# Nanobody variants against a bacterial HEAT repeat domain-containing protein

The target is a bacterial HEAT repeat domain-containing protein.

Target sequence: MTIIDKLATSLHRKDEGPNQELAKEIANRDDRAAVKELVDNLHHSDKNIQSDCIKVLYEIGDLQPSLIAEYIQEFVAMLDHKNNRLVWGL

Starting nanobody, numbered sequentially: QVQLVQSGGGLVQAGGSLRLSCAASVRLSRYGMDGWYRQAPGKQRELVADILGGGGTIYADSGKGRFTISRDNAKNTVYLQMNRLKPEDTAVYYCHALDASDGITAAWGQGTQVTVSS

Predicted structure:
């Protein structure tokens, strides 16, 4: 079972419970490979999977920021691109 | 639709302190993140600090130990306290806000110049 299989979307859930539980599991185990898998799936073709990955990464960051620190600039760039509302300074 | 209004910044001597503020027009959710990036002449934009919806903080090495990010949720305002400033901290500082709740909301502040003289 992959990290993607544990996301709320993969479990056919509409609530954040599965994503929050997955984030706690990853943070508690200091699972850096799982964090990388979530980051790699920020480009997933299914928008619901992308959204769940982003939310799990946020939840992990709230529990143990060091797990996502090395990815934070890439994460910010990805979210800005998806929003397509980025207004870069003067 | 989120608008960010920056304040603070300016000219300070090395060793001095500044506090930057960034007020948001709406409160970000638990899936929100606020922070600062900076860009010096001839350099790429770089992270300074971020604060997550649950209070987790992330600092770039360049300001670690000297800079403190904090948030006042009642005012929807994020602060960057910069102490023991060095000439190499001279840059334009941009705040940003992201929220990945129902849709991705992203905004950048207008930028403020910080100049640290030796």
């Amino acid at each position: 079972m992959t990290i993607i299989d544990k996301l709320a979307t993969s479990l056919h859930r509409k609530d954040e419970g599965p994503n929050q539980e997955l984030a706690k599991e990853i943070a508690n185990r200091d699972d850096r490979a799982a964090v990388k898998e979530l980051v790699d799936n920020l480009h997933h073709s299914d928008k619901n999977i992308q959204s769940d990955c982003i939310k799990v990464l946020y939840e992990i960051g709230d529990l143990q920021p060091s797990l996502i620190a090395e990815y934070i600039q890439e994460f910010v760039a990805m979210l800005d691109h998806k929003n397509n509302r980025l207004v870069w300074g003067l | 639709q989120v608008q960010l209004v920056q304040s603070g910044g300016g000219l300070v001597q090395a060793g001095g302190s500044l506090r930057l503020s960034c007020a948001a027009s709406v409160r970000l959710s638990r899936y929100g993140m606020d922070g600062w990036y900076r860009q010096a002449p001839g350099k790429q934009r770089e992270l300074v600090a971020d604060i997550l919806g649950g209070g987790g903080t992330i600092y770039a090495d360049s300001g670690k130990g000297r800079f403190t990010i904090s948030r006042d949720n009642a005012k929807n305002t994020v602060y960057l306290q910069m102490n023991r400033l060095k000439p190499e901290d001279t840059a334009v500082y941009y705040c940003h806000a992201l929220d990945a709740s129902d849709g991705i909301t992203a905004a950048w502040g207008q930028g403020t110049q910080v100049t640290v003289s030796s």

All structures and binding changes here are computed predictions, not experimental observations.

## G32P + G53A

What happens when binder Gly32 and Gly53, which graze target Tyr58 and Asp62 respectively, are replaced?

Predicted binding is weaker than for the starting design, which remains the running best. No reliable pose emerges, but proline may restrict CDR1 too much.

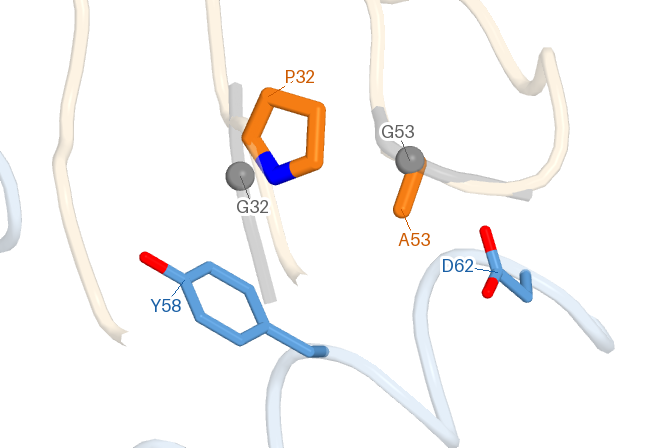
G32P + G53A near target Tyr58 and Asp62, with old side chains gray, new ones orange and target residues blue. Dashes in these pictures mark polar contacts in a single prediction; the discussion ignores those that don't recur across predictions.

## Y31Q + I104P

Binder Tyr31 packs against target Lys55, Tyr58 and Glu59, hydrogen bonding to the last two, while Ile104's backbone bonds to target Asn83. How do glutamine and proline compare?

The predicted effect is strongly negative, and placement is uncertain. Losing the aromatic ring or constraining CDR3 could be responsible.

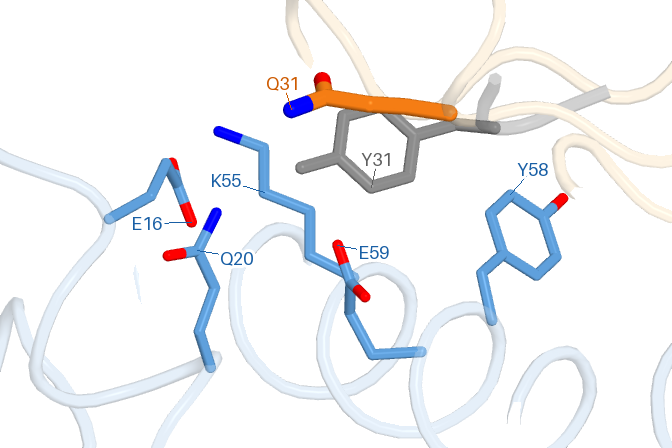
Y31Q near target Lys55, Tyr58 and Glu59.

## R30G + Y31A + G55R

What about replacing binder Arg30, salt-bridged to target Glu59, along with Tyr31 on the same helix and Gly55, which skims target Asp62?

This is predicted to diminish binding. No dependable pose is found, possibly because both side chains that held Glu59 are gone.

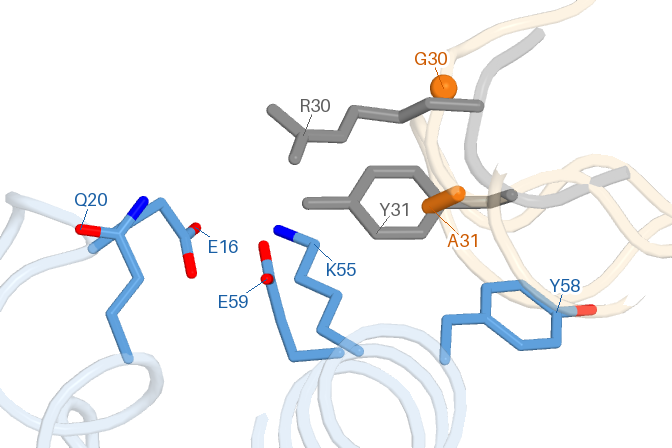
R30G + Y31A near target Lys55, Tyr58 and Glu59.

## Y31H + G55H + I104R

How does the binder fare with histidines for Tyr31, against target Tyr58 and Glu59, and Gly55, near target Asp62, plus arginine for Ile104, beside target Asn83?

Predicted binding is much weaker. Without a trustworthy pose, the contacts cannot say why.

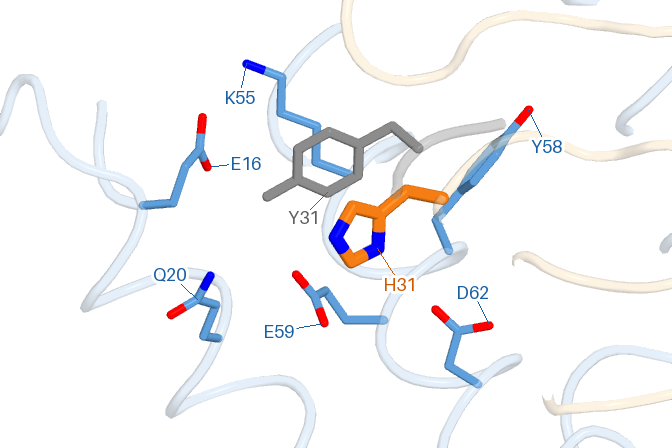
Y31H, overlaid on the earlier pose, near target Lys55, Tyr58 and Glu59.

## L52F + A100V

Binder Leu52 in CDR2 rests on target Gly61, and Ala100 in CDR3 on target Tyr58. What do larger hydrophobic residues do?

The predicted effect is positive, making this the running best. Phe52 covers target Tyr58, Gly61 and Asp62, and Val100 adds target Ile54, though binder Met33 leaves target Phe75. Fuller packing around Tyr58 probably helps, with a flat ring suiting the surface that Gly61 leaves open.

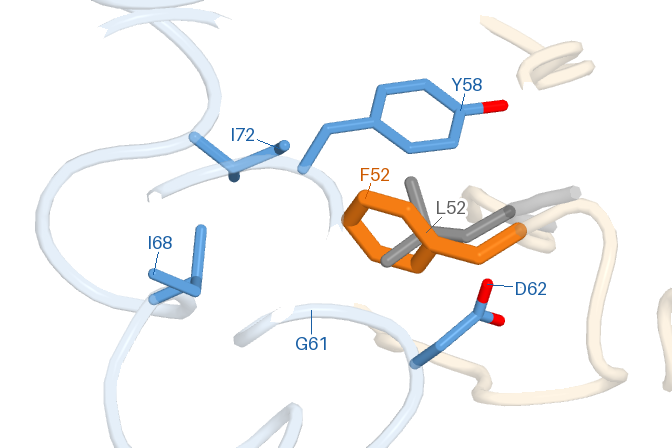
L52F near target Tyr58, Gly61 and Asp62.

## M33L + G103E + A106S

Binder Met33 lies against target Tyr58 and Ile72, Gly103 has no lasting contact, and Ala106 meets target Asp80 and Asn83. What comes of replacing all three?

Predicted binding is stronger, and all three carry forward. Ser106 hydrogen bonds to Asp80 and Asn83, a plausible source of the gain, since a hydroxyl suits these polar partners. Leu33 makes only light contact, Glu103 nothing steady, and binder Tyr31 stops packing on target Glu59.

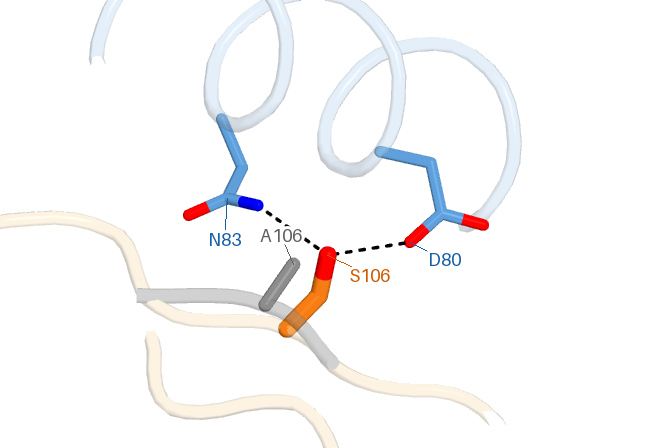
A106S near target Asp80 and Asn83.

## L33F + V100S

What if binder Leu33, brushing target Tyr58, Ile72 and Val76, grows while Val100, against target Ile54 and Tyr58, turns polar?

Predicted binding is far weaker, with no settled pose. Phenylalanine may crowd the interface, or serine may cover Ile54 poorly.

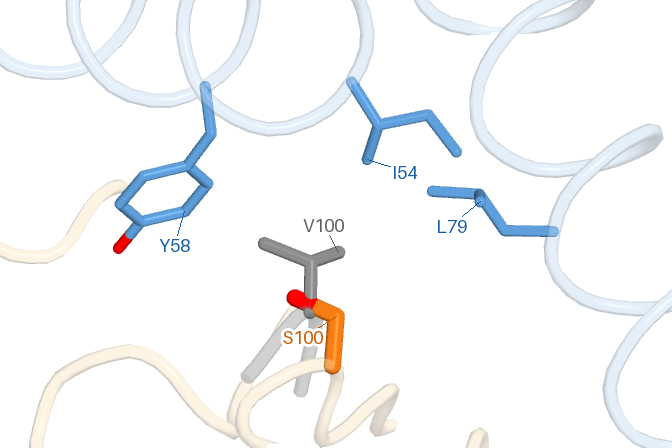
V100S, overlaid on the earlier pose, near target Ile54 and Tyr58.

## Y31A + G54Y + L98Y

Binder Tyr31 packs on target Tyr58, Gly54's backbone bonds to target Asp62, and Leu98 touches target Leu79. What follows from removing one tyrosine and adding two?

The predicted effect is very negative. The binder cannot be placed reliably; the new rings may lack room, and the old ring's packing is forfeited.

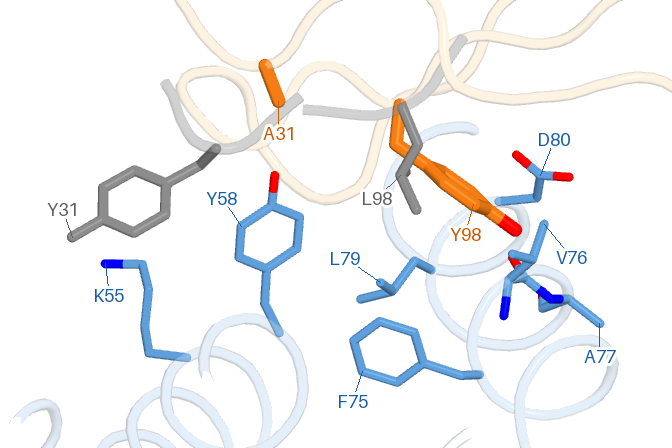
Y31A + L98Y, overlaid on the earlier pose, near target Tyr58, Val76 and Leu79.

## G55S + I104T + S106T

How do these small hydroxyl residues serve in place of binder Gly55, near target Asp62, Ile104, against target Leu79 and Lys82, and Ser106, bonded to target Asp80 and Asn83?

They are predicted to diminish binding greatly, leaving the pose unresolved. Thr104 may offer Leu79 too little hydrophobic surface.

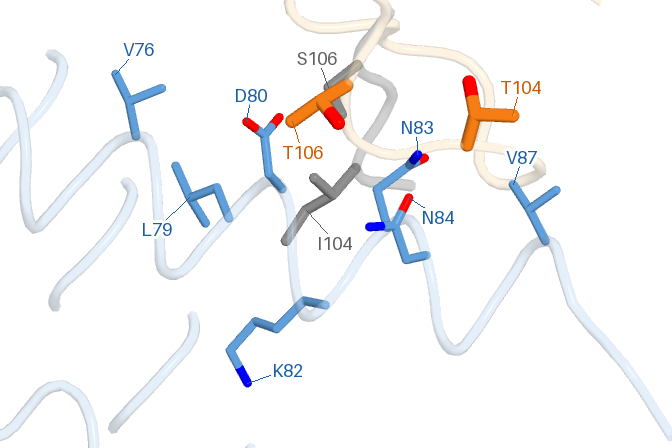
I104T + S106T, overlaid on the earlier pose, near target Leu79, Asp80, Lys82 and Asn83.

## F52M + G53T

Binder Phe52 spans target Tyr58, Gly61 and Asp62, and Gly53's backbone bonds to Tyr58. What do methionine and threonine bring?

Predicted binding is much weaker. Thr53 bonds to Tyr58 and Asp62, but Met52 trades Tyr58 for target Pro65. Binder His96 loses packing on target Asp80, as does Ile104 on target Leu79 and Lys82. Lost packing seems to outweigh the added bonding.

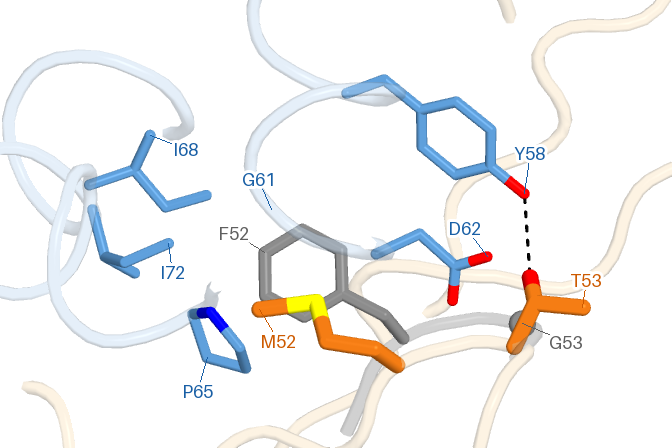
F52M + G53T near target Tyr58, Gly61, Asp62 and Pro65.

## Y31N + G55L + T105I

What results from replacing binder Tyr31, against target Tyr58, with Gly55 and Thr105, which only graze target Asp62 and Asn83 respectively?

The predicted effect is negative. The new residues keep those contacts, and binder Leu33 reaches target Phe75. However, binder Arg30 loses its salt bridge to target Glu59 and His96 its hold on target Asp80, which may explain the decline.

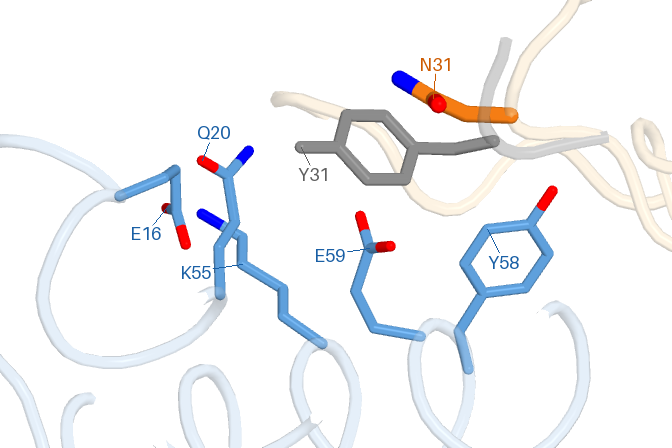
Y31N near target Lys55, Tyr58 and Glu59.

## D34M + G53S

Binder Asp34 has no persistent target contact, while Gly53 bonds to target Tyr58 through its backbone. What do methionine and serine change?

They are predicted to boost binding and join the running best. Ser53 keeps the backbone bond and adds a side-chain bond to Tyr58. Binder Tyr31 regains packing on target Glu59, though some contacts with target Gln73, Asp80 and Asn83 lapse. The extra bond may help, but Thr53 made one too, and Met34, still without steady contact, could act indirectly.

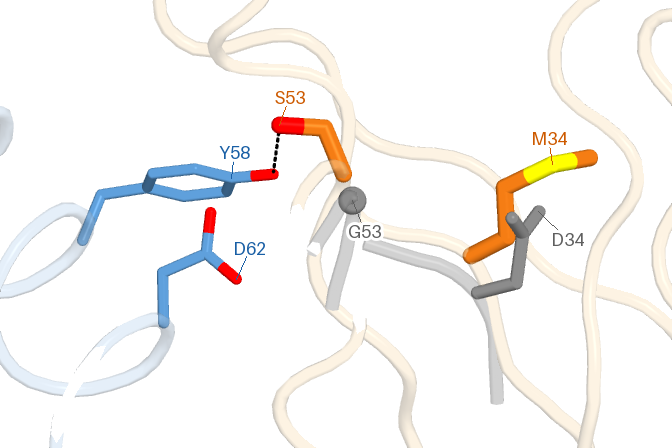
D34M + G53S with target Tyr58 and Asp62.

## G55L + S101A

Binder Gly55 now makes a backbone bond to target Asp62, and Ser101 skims target Lys55. How does this pair of replacements fare?

Predicted binding is essentially unchanged, so the running best stands. Leu55 loses its bond, but binder Ser53 gains one to Asp62, and Ala101's backbone bonds to Lys55. These changes may cancel.

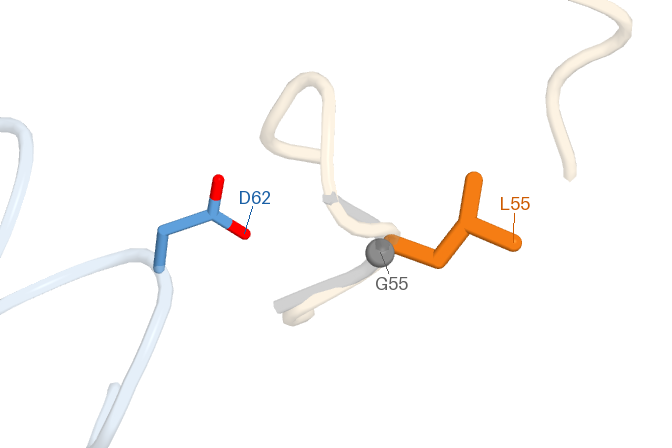
G55L near target Asp62.

## L33N + L98I + I104L

Binder Leu33 lightly touches target Tyr58, Leu98 packs on target Val76 and Leu79, and Ile104 on target Leu79 and Lys82. What do an amide and two swapped isomers do?

Predicted binding is weaker. Asn33 bonds to Tyr58, Ile98 shifts from Val76 to target Phe75, and Leu104 from Lys82 to target Trp88. Despite gains elsewhere, binder Tyr31 loses packing and Gly32 a bond at Tyr58, suggesting that CDR1 sits less well.

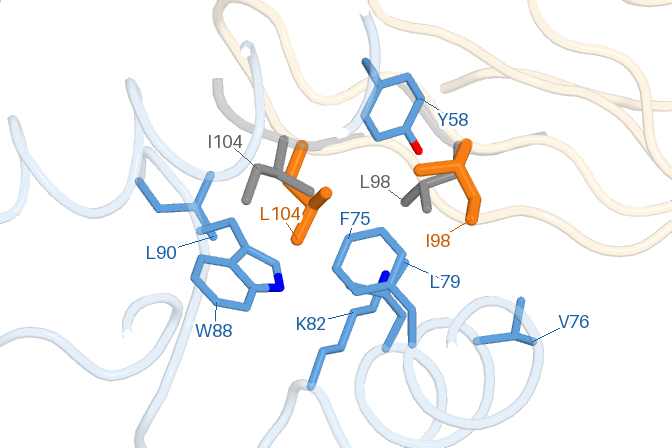
L98I + I104L near target Phe75, Val76, Leu79, Lys82 and Trp88.

## Y31F + F52L + I58V

What comes of trimming binder Tyr31, bonded to target Glu59, Phe52, over target Tyr58 and Gly61, and Ile58, against target Pro65, Ile68, Ala69 and Ile72?

The predicted effect is sharply negative, and no credible pose results. Losing a hydroxyl and shrinking two packing residues may add up.

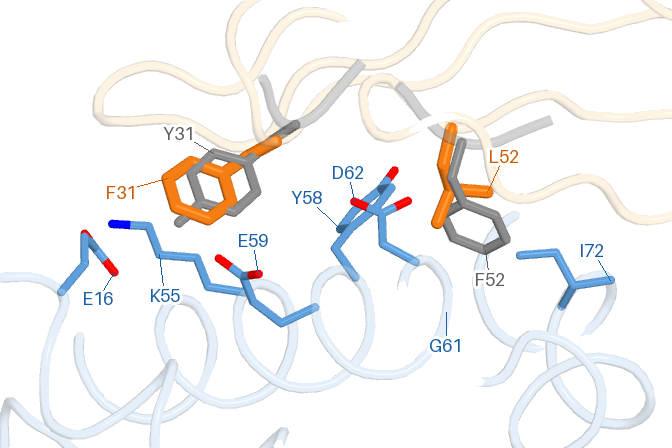
Y31F + F52L near target Tyr58, Glu59, Gly61 and Asp62.

## G32T + V100P

Binder Gly32's backbone bonds to target Tyr58, and Val100 packs on target Ile54 and Tyr58. How do threonine and proline compare?

They are predicted to diminish binding. Thr32 keeps the bond and binder Leu33 packs more widely, but Pro100 exchanges Tyr58 for target Leu79. Binder Ser53 loses its side-chain bond to Tyr58 and Ser106 releases target Asp80, perhaps because the loops shift.

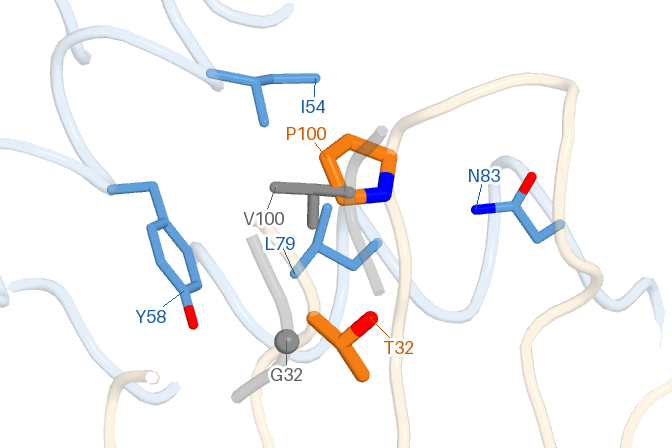
G32T + V100P near target Ile54, Tyr58 and Leu79.

## Y31H + F52N + S106A

What if binder Tyr31 and Phe52, both against target Tyr58, are replaced along with Ser106, which bonds to target Asp80 and Asn83?

Predicted binding is far weaker. His31 retains Tyr58 packing and a bond to target Glu59, but Asn52 only bonds to target Gly61's backbone, and Ala106 packs without bonding. Binder Ser53 and Gly54 lose their bonds to Tyr58 and target Asp62, hinting that Phe52's ring helps seat CDR2.

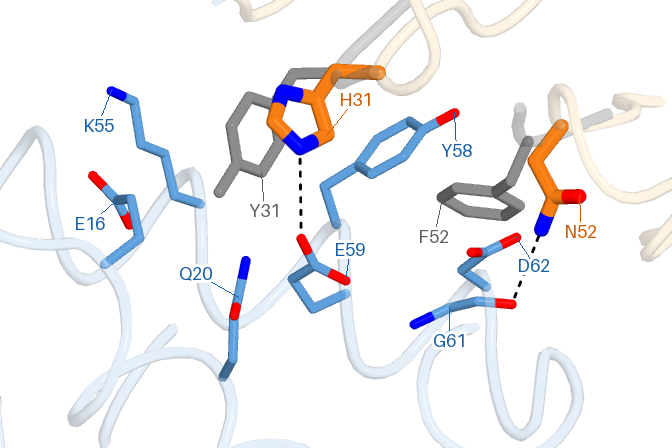
Y31H + F52N near target Tyr58, Glu59, Gly61 and Asp62.

## L33V + G56H + L98Y

Binder Leu33 brushes target Ile72, Gly56's backbone bonds to target Asp62, and Leu98 meets target Val76 and Leu79. What does redistributing bulk among them do?

The predicted effect is heavily negative, with the binder's position in doubt. Both variants containing Tyr98 lack a clear pose, so crowding there is plausible but unproven.

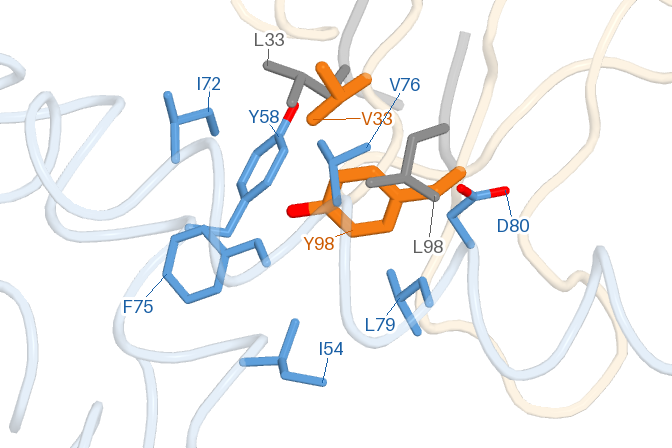
L33V + L98Y near target Ile72, Val76 and Leu79.

## F52M + G54S + T105P

How does the binder respond to replacing Phe52, over target Tyr58 and Gly61, Gly54, backbone-bonded to target Asp62, and Thr105, just reaching target Asn83?

Predicted binding is much weaker, and no convincing pose appears. The missing ring may matter again, as may altered loop geometry.

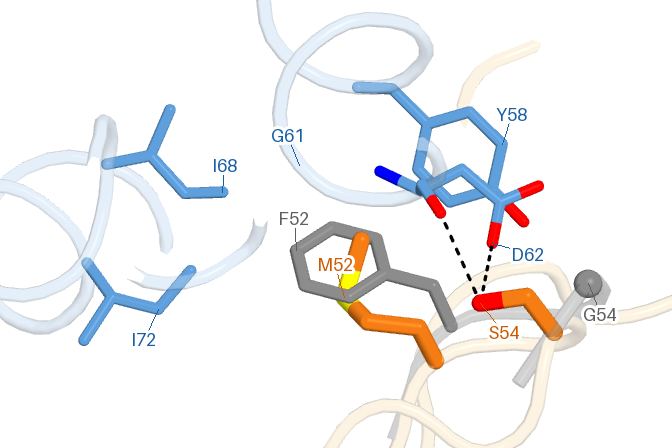
F52M + G54S near target Tyr58, Gly61 and Asp62.

## What this target wants

The best design carries M33L + D34M + L52F + G53S + A100V + G103E + A106S. Its predicted binding is far stronger than the start's, and its interface is modelled with confidence.

Final nanobody: QVQLVQSGGGLVQAGGSLRLSCAASVRLSRYGLMGWYRQAPGKQRELVADIFSGGGTIYADSGKGRFTISRDNAKNTVYLQMNRLKPEDTAVYYCHALDVSDEITSAWGQGTQVTVSS

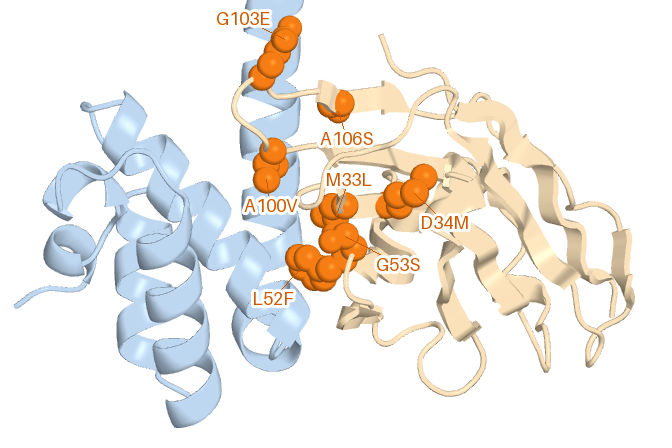
The final complex, with the target pale blue, the binder pale orange and changed side chains as orange spheres.

The predictions favor surrounding target Tyr58 with binder aromatics at 31 and 52, a compact hydrophobic residue at 100, and hydrogen bonds from Gly32 and Ser53. Nearby, binder Arg30 and Asp102 supply complementary charges to target Glu59 and Lys55, and Tyr31's hydroxyl also bonds to Glu59. Binder glycines 54 to 56 present their backbone to target Asp62, although leucine at 55 is tolerated alongside S101A.

Further along, the predictions favor aliphatic binder residues: Ile58 against target Pro65, Ile68, Ala69 and Ile72, Leu98 against Val76 and Leu79, and Ile104 against Leu79 and Lys82. Target Asp80 suits hydrogen-bonding partners, here binder His96 and Ser106, with the serine also reaching target Asn83.

The predictions disfavor variants that give up binder Tyr31 or Phe52, put tyrosine at 98, replace Gly54 or Gly56, or introduce loop prolines. Every variant combines replacements, so these preferences are inferences from patterns, not isolated effects.